Nanobody substitutions at the interface with a bacterial toxin

The target is a bacterial toxin, or possibly one domain of it: MLKILTSPEAENDLDEIWWYIAQDNPDSADKLLDEIEETSRKLARFINMGRSRDELHPGLKSFPVGMYLIFYMPICGGIEIVRVLHGMMDIDSFF

The starting nanobody, numbered sequentially along its chain: QVQLQESGGGLVQPGGSLRLSCAASGFEVSRHRMYWVRQAPEKGLEWVSTINSDGSITYYKDSVKGRFTVSRDNAKNTLYLQMNSLKPEDAAQYYCARLKGVFSRRLDSLYRGQGTQVTVSS

This is the structural model for those sequences.
Amino acid sequence: MLKILTSPEAENDLDEIWWYIAQDNPDSADKLLDEIEETSRKLARFINMGRSRDELHPGLKSFPVGMYLIFYMPICGGIEIVRVLHGMMDIDSFF
Amino acid sequence: QVQLQESGGGLVQPGGSLRLSCAASGFEVSRHRMYWVRQAPEKGLEWVSTINSDGSITYYKDSVKGRFTVSRDNAKNTLYLQMNSLKPEDAAQYYCARLKGVFSRRLDSLYRGQGTQVTVSS
Repeated sequence: MLKILTSPEAENDLDEIWWYIAQDNPDSADKLLDEIEETSRKLARFINMGRSRDELHPGLKSFPVGMYLIFYMPICGGIEIVRVLHGMMDIDSFF
Repeated sequence: QVQLQESGGGLVQPGGSLRLSCAASGFEVSRHRMYWVRQAPEKGLEWVSTINSDGSITYYKDSVKGRFTVSRDNAKNTLYLQMNSLKPEDAAQYYCARLKGVFSRRLDSLYRGQGTQVTVSS
């Protein structure tokens, strides 16, 4: 079974994303988190699908879901999701 | 078997206080990120507060920040929500919760109890 670990910061990111959208449309919030989960499972199988982000941190990769980016790293047996950030953010400030 | 049981709800006047309790069994609250969520009639599930596994980080919905405090007693395997300066908009069924997975925040993707009713009446 492939592992998908989530950092404490990424767990908080997921809560903030869900909460931001759910105030207006809980179904859309749930749909986005479903897409993030589905995409994360694909990334665990096909680790090199994401864009290399070595300029931010060695081994880091990113992959888009809607307006957000999943930032992840390989680990033994899967991936770790490091952050999930809106693409309009100043990404460098989070690394 | 994961079980959660909320208690401590009741009827209060605006400005009043309540302390909710959540007794957990089948897992150790000290090892899990725990949530308080609420649901009022005609509204969806609303996130209220989160406490991480070691208790070092707490998060609050903006409208309750400064009025509500989440805490836990690991020896009793119990989570608490101290609610001060209660407002009519705080009236809801309150649940403590643990996620079943990492991603979903759907009600059917939570371990939670039956909830405890908080009513704030003028």

All structures and binding outcomes here are computed predictions, with no affinity measurements behind them.

1. Y59N+R106N: predicted binding deteriorates relative to the starting nanobody. Before the change, binder Y59 in CDR2 rests against target N12, while binder R106 in CDR3 lies against target D30 and forms a salt bridge with D34. The variant cannot be placed reliably on the target. Asparagine has neither tyrosine's ring nor arginine's reach and charge, so either substitution could be responsible. The starting nanobody remains the parent sequence, the best design so far and the basis for the next variant.

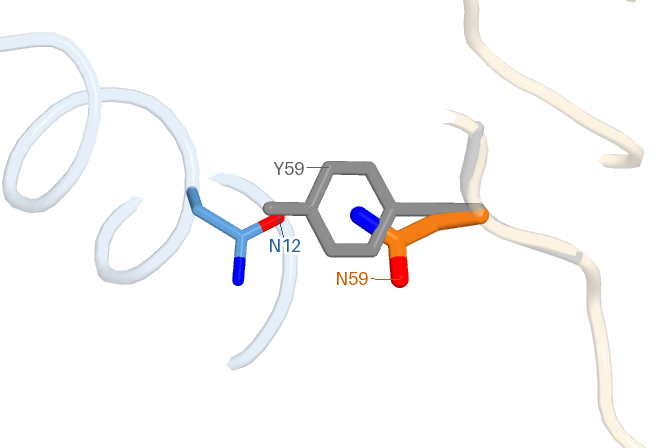
Y59N near target N12, with the variant laid onto the parent's pose, the old side chain in gray, the new one in orange and the target residue in blue. Here and below, any dashes link polar atoms that lie close in one sampled model; the description keeps to bonds found in a majority of the models.

2. Under G101N, the interface is predicted to become stronger. Binder G101 in CDR3 has no lasting contact with the target, whereas N101 forms a hydrogen bond to target E37, on a helix. Other contacts appear too: binder R33, Y59 and V102 settle against target N12, E16 and E11, respectively. The amide probably helps by giving the glutamate a hydrogen-bond donor, and replacing a flexible glycine may also steady the loop. G101N joins the parent sequence.

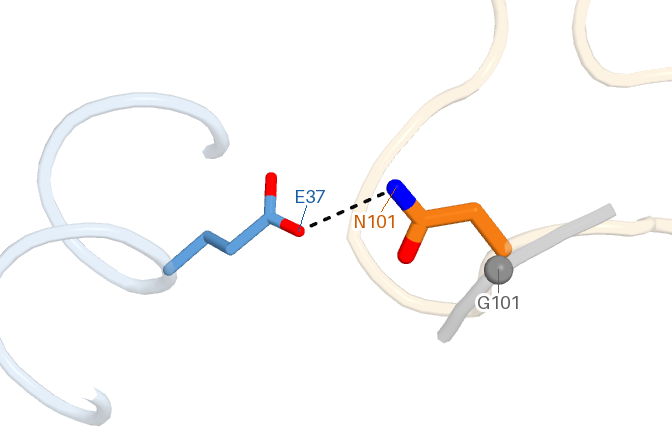
G101N beside target E37.

3. The Y59H+F103P variant is expected to bind far less strongly. In the parent sequence, binder Y59 now hydrogen-bonds to target E16 and lies against E16 and W19. Binder F103 in CDR3 sits among target I4, L14, I36, E37 and I81, a largely hydrophobic patch built from helix and strand residues. No dependable binding arrangement emerges for the variant. Proline removes the aromatic ring and constrains the backbone, a plausible cause, although Y59H may contribute. Neither substitution is kept.

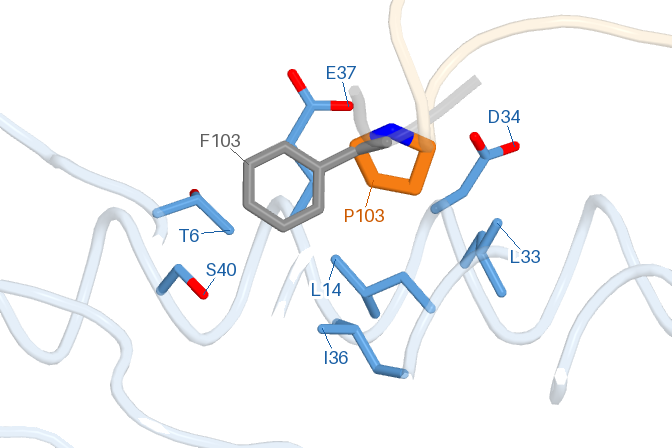
F103P with surrounding target residues, including L14, I36 and E37.

4. When V102K+F103H is introduced into the parent sequence, modelled binding is weakened. Binder V102 originally touches target E11 and L14, but K102 finds no stable partner. H103 only grazes target E37 and gives up the hydrophobic contacts of F103. The nanobody also shifts, bringing its Y35 and V37 against target W19 while its W47 leaves target W18. Polar side chains seem poorly suited to this stretch of CDR3, though the two effects cannot be separated. The parent sequence stands.

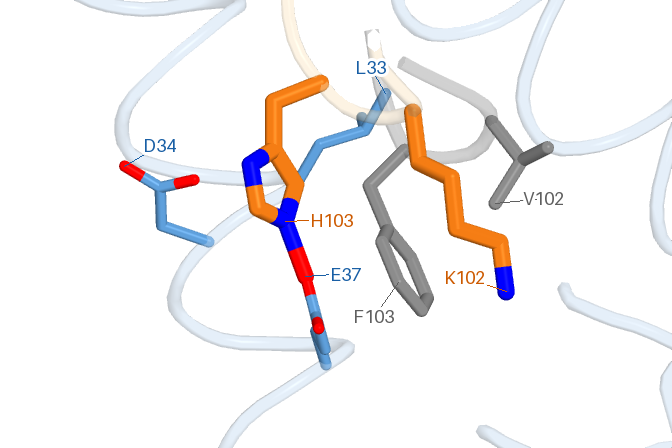
V102K+F103H near target L33, D34 and E37, with the old binder laid onto the new pose.

5. Y35K+R106Y: computed binding deteriorates sharply. In the parent sequence, binder Y35 in CDR1 leans on target D15 and hydrogen-bonds to it, while binder R106 pairs with target D34. The variant's position on the target is too uncertain to assign new contacts. Lysine might look like a good partner for an aspartate, but charge pairing also requires suitable geometry, and this pair cannot show how K35 would fare alone. Both substitutions are dropped.

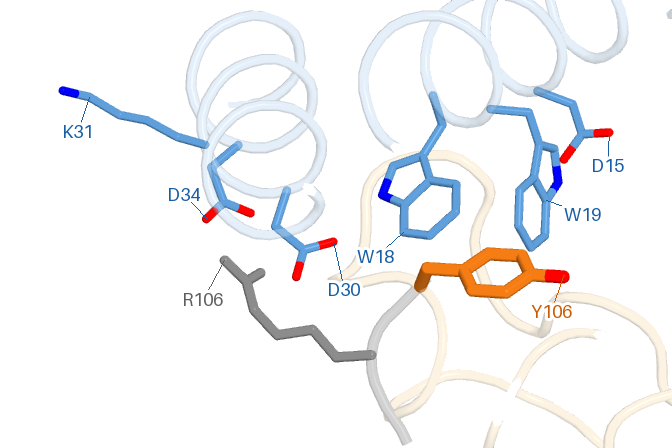
R106Y from the Y35K+R106Y variant, with target residues including D30, K31 and D34.

6. Under R106Y alone, the interface is expected to become much weaker. Again the nanobody has no reliable placement, so this substitution suffices for a large loss without Y35K. Tyrosine is large and can donate a hydrogen bond, but it is neutral and cannot reproduce the salt bridge. The likely lesson is that target D30 and D34, about one helical turn apart, favor a long, positively charged partner. The parent sequence retains R106.

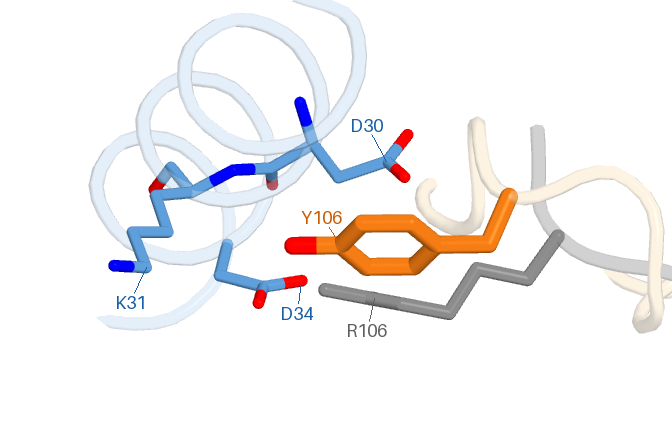
R106Y beside target D30, K31 and D34, with the variant laid onto the parent's pose.

7. The R33S+I57N variant is predicted to bind far more strongly. Binder R33 in CDR1 touches target E11 and N12, hydrogen-bonds to N12 and forms a salt bridge with D15. The smaller S33 keeps the E11 contact and hydrogen-bonds to D15. In CDR2, N57 sits against target N12, which I57 only brushes. Nearby, binder T50 gains a hydrogen bond to target W19, and binder N52 and Y59 both engage target N12. Removing a bulky arginine may let CDR2 seat better, outweighing the lost salt bridge, but the gain belongs to the pair. Both substitutions are carried forward.

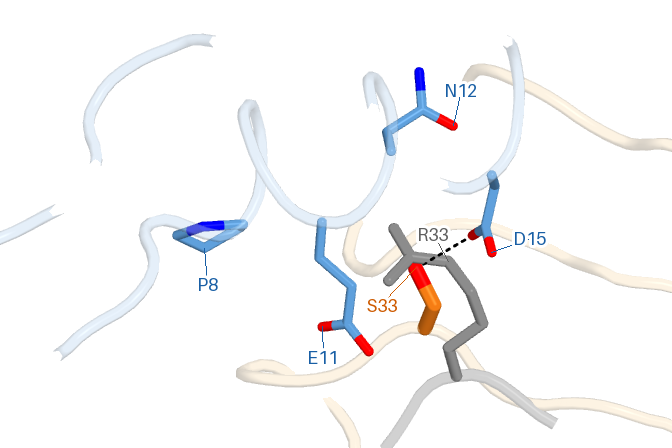
R33S among target P8, E11, N12 and D15.

8. When V29F+S53A is introduced, predicted binding is improved. Binder position 29 in CDR1 has no persistent target contact as either residue, and position 53 in CDR2 only skims target P8 before and after. Their own contacts therefore do not explain the result. Elsewhere, binder R31, T50 and V102 gain contacts with target P8, D15 and E11, respectively, which suggests an indirect effect on loop shape. Both substitutions enter the parent sequence.

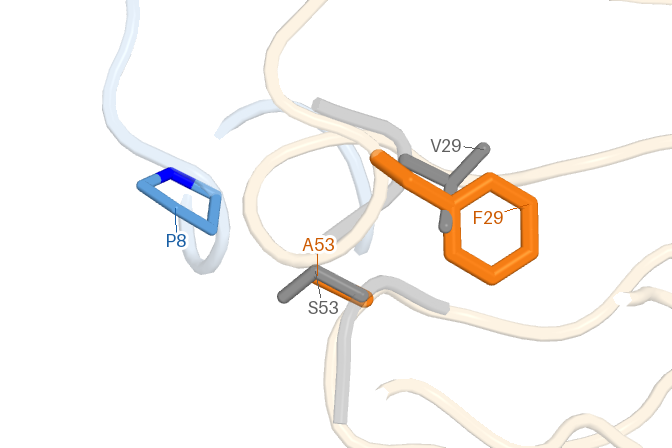
V29F+S53A shown with target P8.

9. N101Y: modelled binding deteriorates against the parent sequence. The hydrogen bond from binder N101 to target E37 disappears, and Y101 makes no lasting contact in its place. Binder T50 also loses touch with target D15. Asparagine has now outperformed both glycine and tyrosine in single substitutions, which suggests that a short donor is well placed to meet E37, whereas tyrosine holds its hydroxyl too far out. N101 stays.

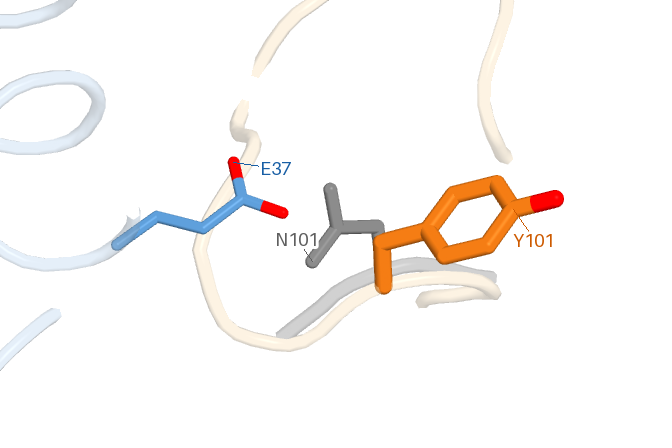
N101Y beside target E37.

10. Under L99R+R105H, the computed interface becomes much weaker. Binder R105 in CDR3 does several jobs: it forms a salt bridge with target D15, hydrogen-bonds to the backbone of E11, and lies along L14, W18 and L33. H105 retains only a hydrogen bond to D15 and contact with D15 and W18. Binder position 99 stays at the margin, with arginine just reaching target E11 and D15, and binder S33 loses its hydrogen bond to D15. Histidine's shorter, mostly neutral side chain is a likely cause, though L99R may also disturb this region. The variant is set aside.

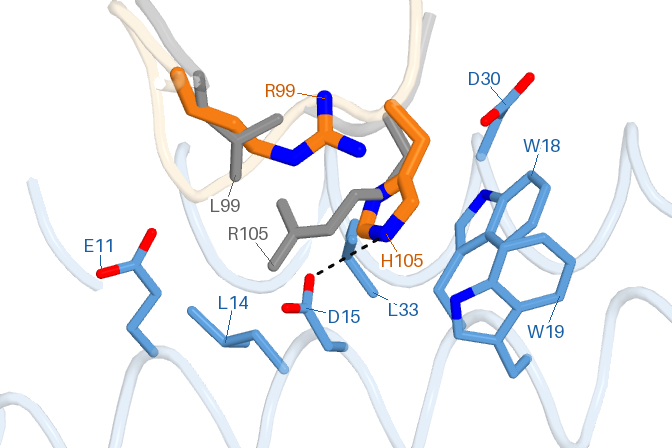
L99R+R105H with target residues including E11, L14, D15, W18 and L33.

11. The F103V variant is expected to bind far less strongly. Binder V103 still touches target L14, I36 and E37, but no longer reaches I4 on the strand. Farther away, binder R31 loses contact with target P8, and binder T50 no longer lies against target D15 and W19. This single substitution shows that hydrophobic character alone is insufficient here. The patch probably needs the volume and reach of the phenyl ring to fill it. F103 is retained.

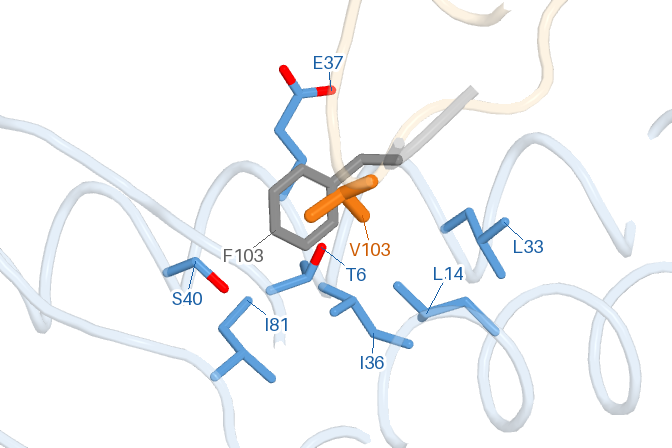
F103V with target residues including L14, I36, E37 and I81.

12. When Y35V is introduced, predicted binding is weakened. Binder Y35 both touches target D15 and hydrogen-bonds to it, whereas V35 makes no sustained target contact. Binder Y59 comes against D15 as binder T50 leaves it, an exchange that evidently does not compensate. Valine is presumably too short to span the gap, and it has no hydroxyl to offer the carboxylate. The parent sequence keeps Y35.

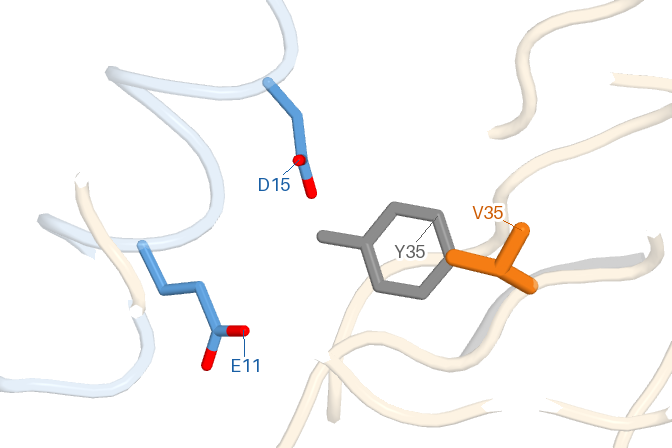
Y35V near target E11 and D15.

13. V102F+R105F: computed binding deteriorates greatly. In the parent sequence, binder V102 fits against target T6 and E11, and binder R105 links target D15 with the neighboring hydrophobic surface. The variant yields no trustworthy bound structure. F105 could supply nonpolar surface but none of arginine's charge or side-chain hydrogen bonds, while F102 may crowd a site that accommodates valine. Their shares of the loss are unresolved, and neither is kept.

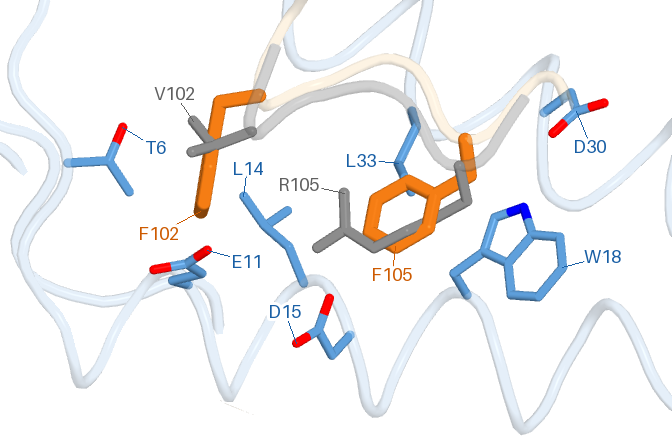
V102F+R105F with target residues including T6, E11, D15 and W18.

14. Under S33Y+T50Y, the interface is predicted to become much weaker. Binder Y33 touches target E11, N12 and D15 and hydrogen-bonds to the backbone at P8 and N12, but the hydrogen bonds of S33 to E11 and D15 are gone. Binder Y50 stays against target D15 and W19 without threonine's hydrogen bond to W19. Binder N52 and N57 lose their close fit against target N12, although N57 gains a hydrogen bond to it. The added rings may overfill this part of the interface, so new contacts need not mean a better fit. The parent sequence is unchanged.

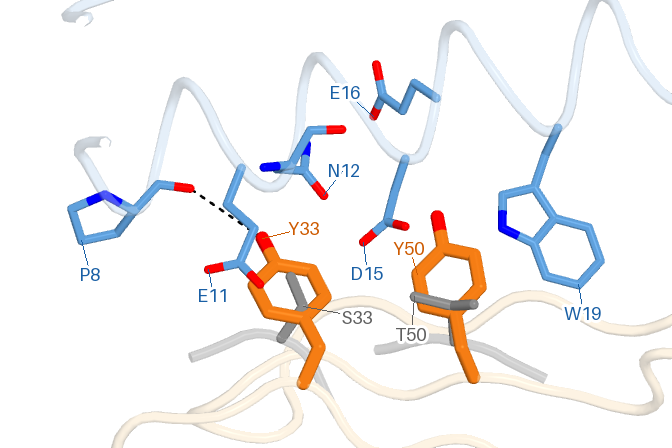
S33Y+T50Y with target residues including P8, N12, D15 and W19.

15. The T50I+N52D variant is expected to bind about as strongly as the parent sequence. Binder I50 preserves the contacts with target D15 and W19 but loses the hydrogen bond to W19. Binder D52 rests against target N12 as N52 does, and binder R105 gains close contact with target D15. Roughly preserving shape seems sufficient here, although opposing effects could be cancelling. With no clear gain, the pair is not adopted.

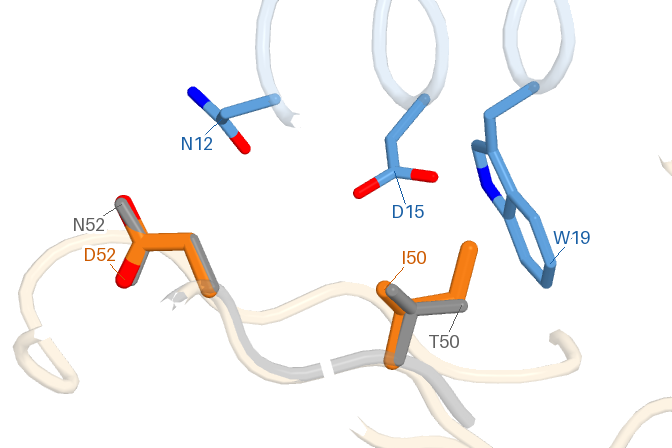
T50I+N52D near target N12, D15 and W19.

16. When R31I is introduced, modelled binding is left essentially unchanged. Binder R31 in CDR1 lies against target P8, whereas I31 makes only glancing contact with P8 and E11. The contact between binder T50 and target D15 also lapses. This arginine forms no salt bridge with the target, which may explain why its charge is dispensable. The parent sequence keeps R31.

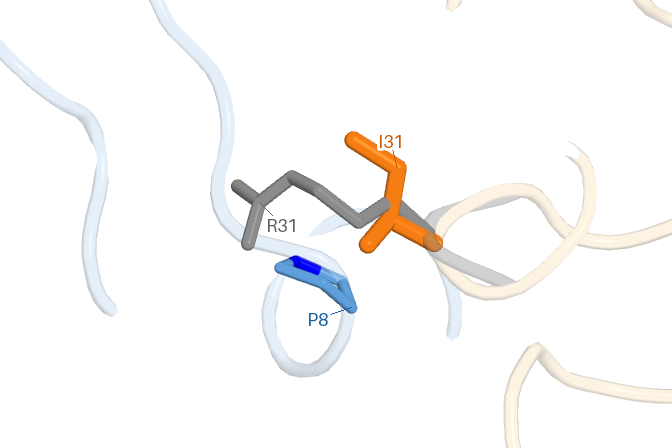
R31I beside target P8.

17. N101I+V102F: predicted binding deteriorates severely. Binder N101 originally hydrogen-bonds to target E37, and binder V102 touches target T6 and E11. After the change, no binding arrangement can be assigned with confidence. Isoleucine cannot make the side-chain hydrogen bond, and phenylalanine may be too bulky. Both variants containing V102F fare very poorly, but each also changes a residue with polar contacts, so its own effect remains uncertain. Neither substitution is carried forward.

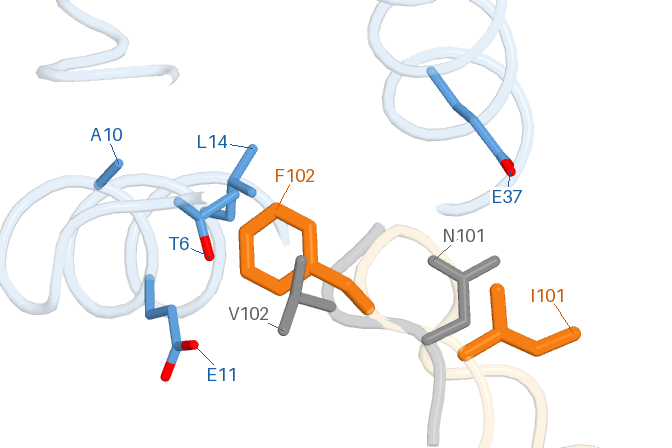
N101I+V102F with target residues including T6, E11, L14 and E37.

The best design overall is variant 8, which carries V29F+R33S+S53A+I57N+G101N. Its interface is modelled with confidence, and it is predicted to bind far more strongly than the starting nanobody.

Its sequence is: QVQLQESGGGLVQPGGSLRLSCAASGFEFSRHSMYWVRQAPEKGLEWVSTINADGSNTYYKDSVKGRFTVSRDNAKNTLYLQMNSLKPEDAAQYYCARLKNVFSRRLDSLYRGQGTQVTVSS

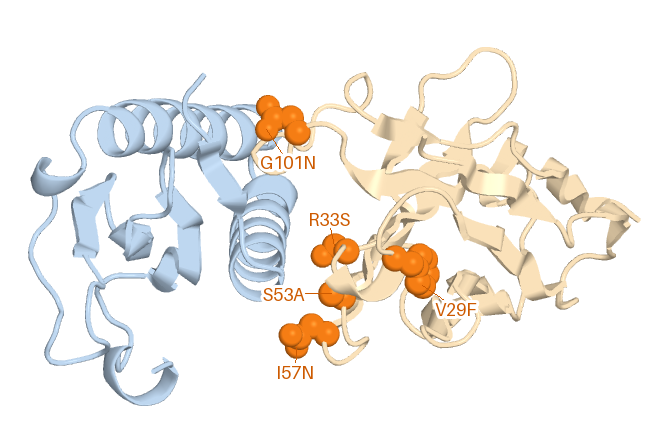
The whole final complex, with the target in pale blue, the binder in pale orange and the side chains that differ from the start as orange spheres.

For this target, the predictions favor a CDR3 that fills a hydrophobic patch and pairs with the acidic residues around it. Binder F103 supplies a large ring for target I4, L14 and I36, and binder N101 offers a short hydrogen-bond donor to target E37. Long, positive side chains at binder positions 105 and 106 meet target D15 and D34, respectively, although the evidence for R105 comes only from paired substitutions. A compact nonpolar residue appears to suit position 102.

Along the target helix from E11 to W19, the predictions favor binder Y35 reaching target D15, together with the small polar pair S33 and N57. The combination of F29 and A53 also helps, probably indirectly, while binder positions 31, 50 and 52 tolerate R31I and T50I+N52D. The changes to avoid, on this computed evidence, are shrinking F103 or Y35, removing the amide at 101, giving up the arginines at 105 and 106, and placing bulky rings at both 33 and 50.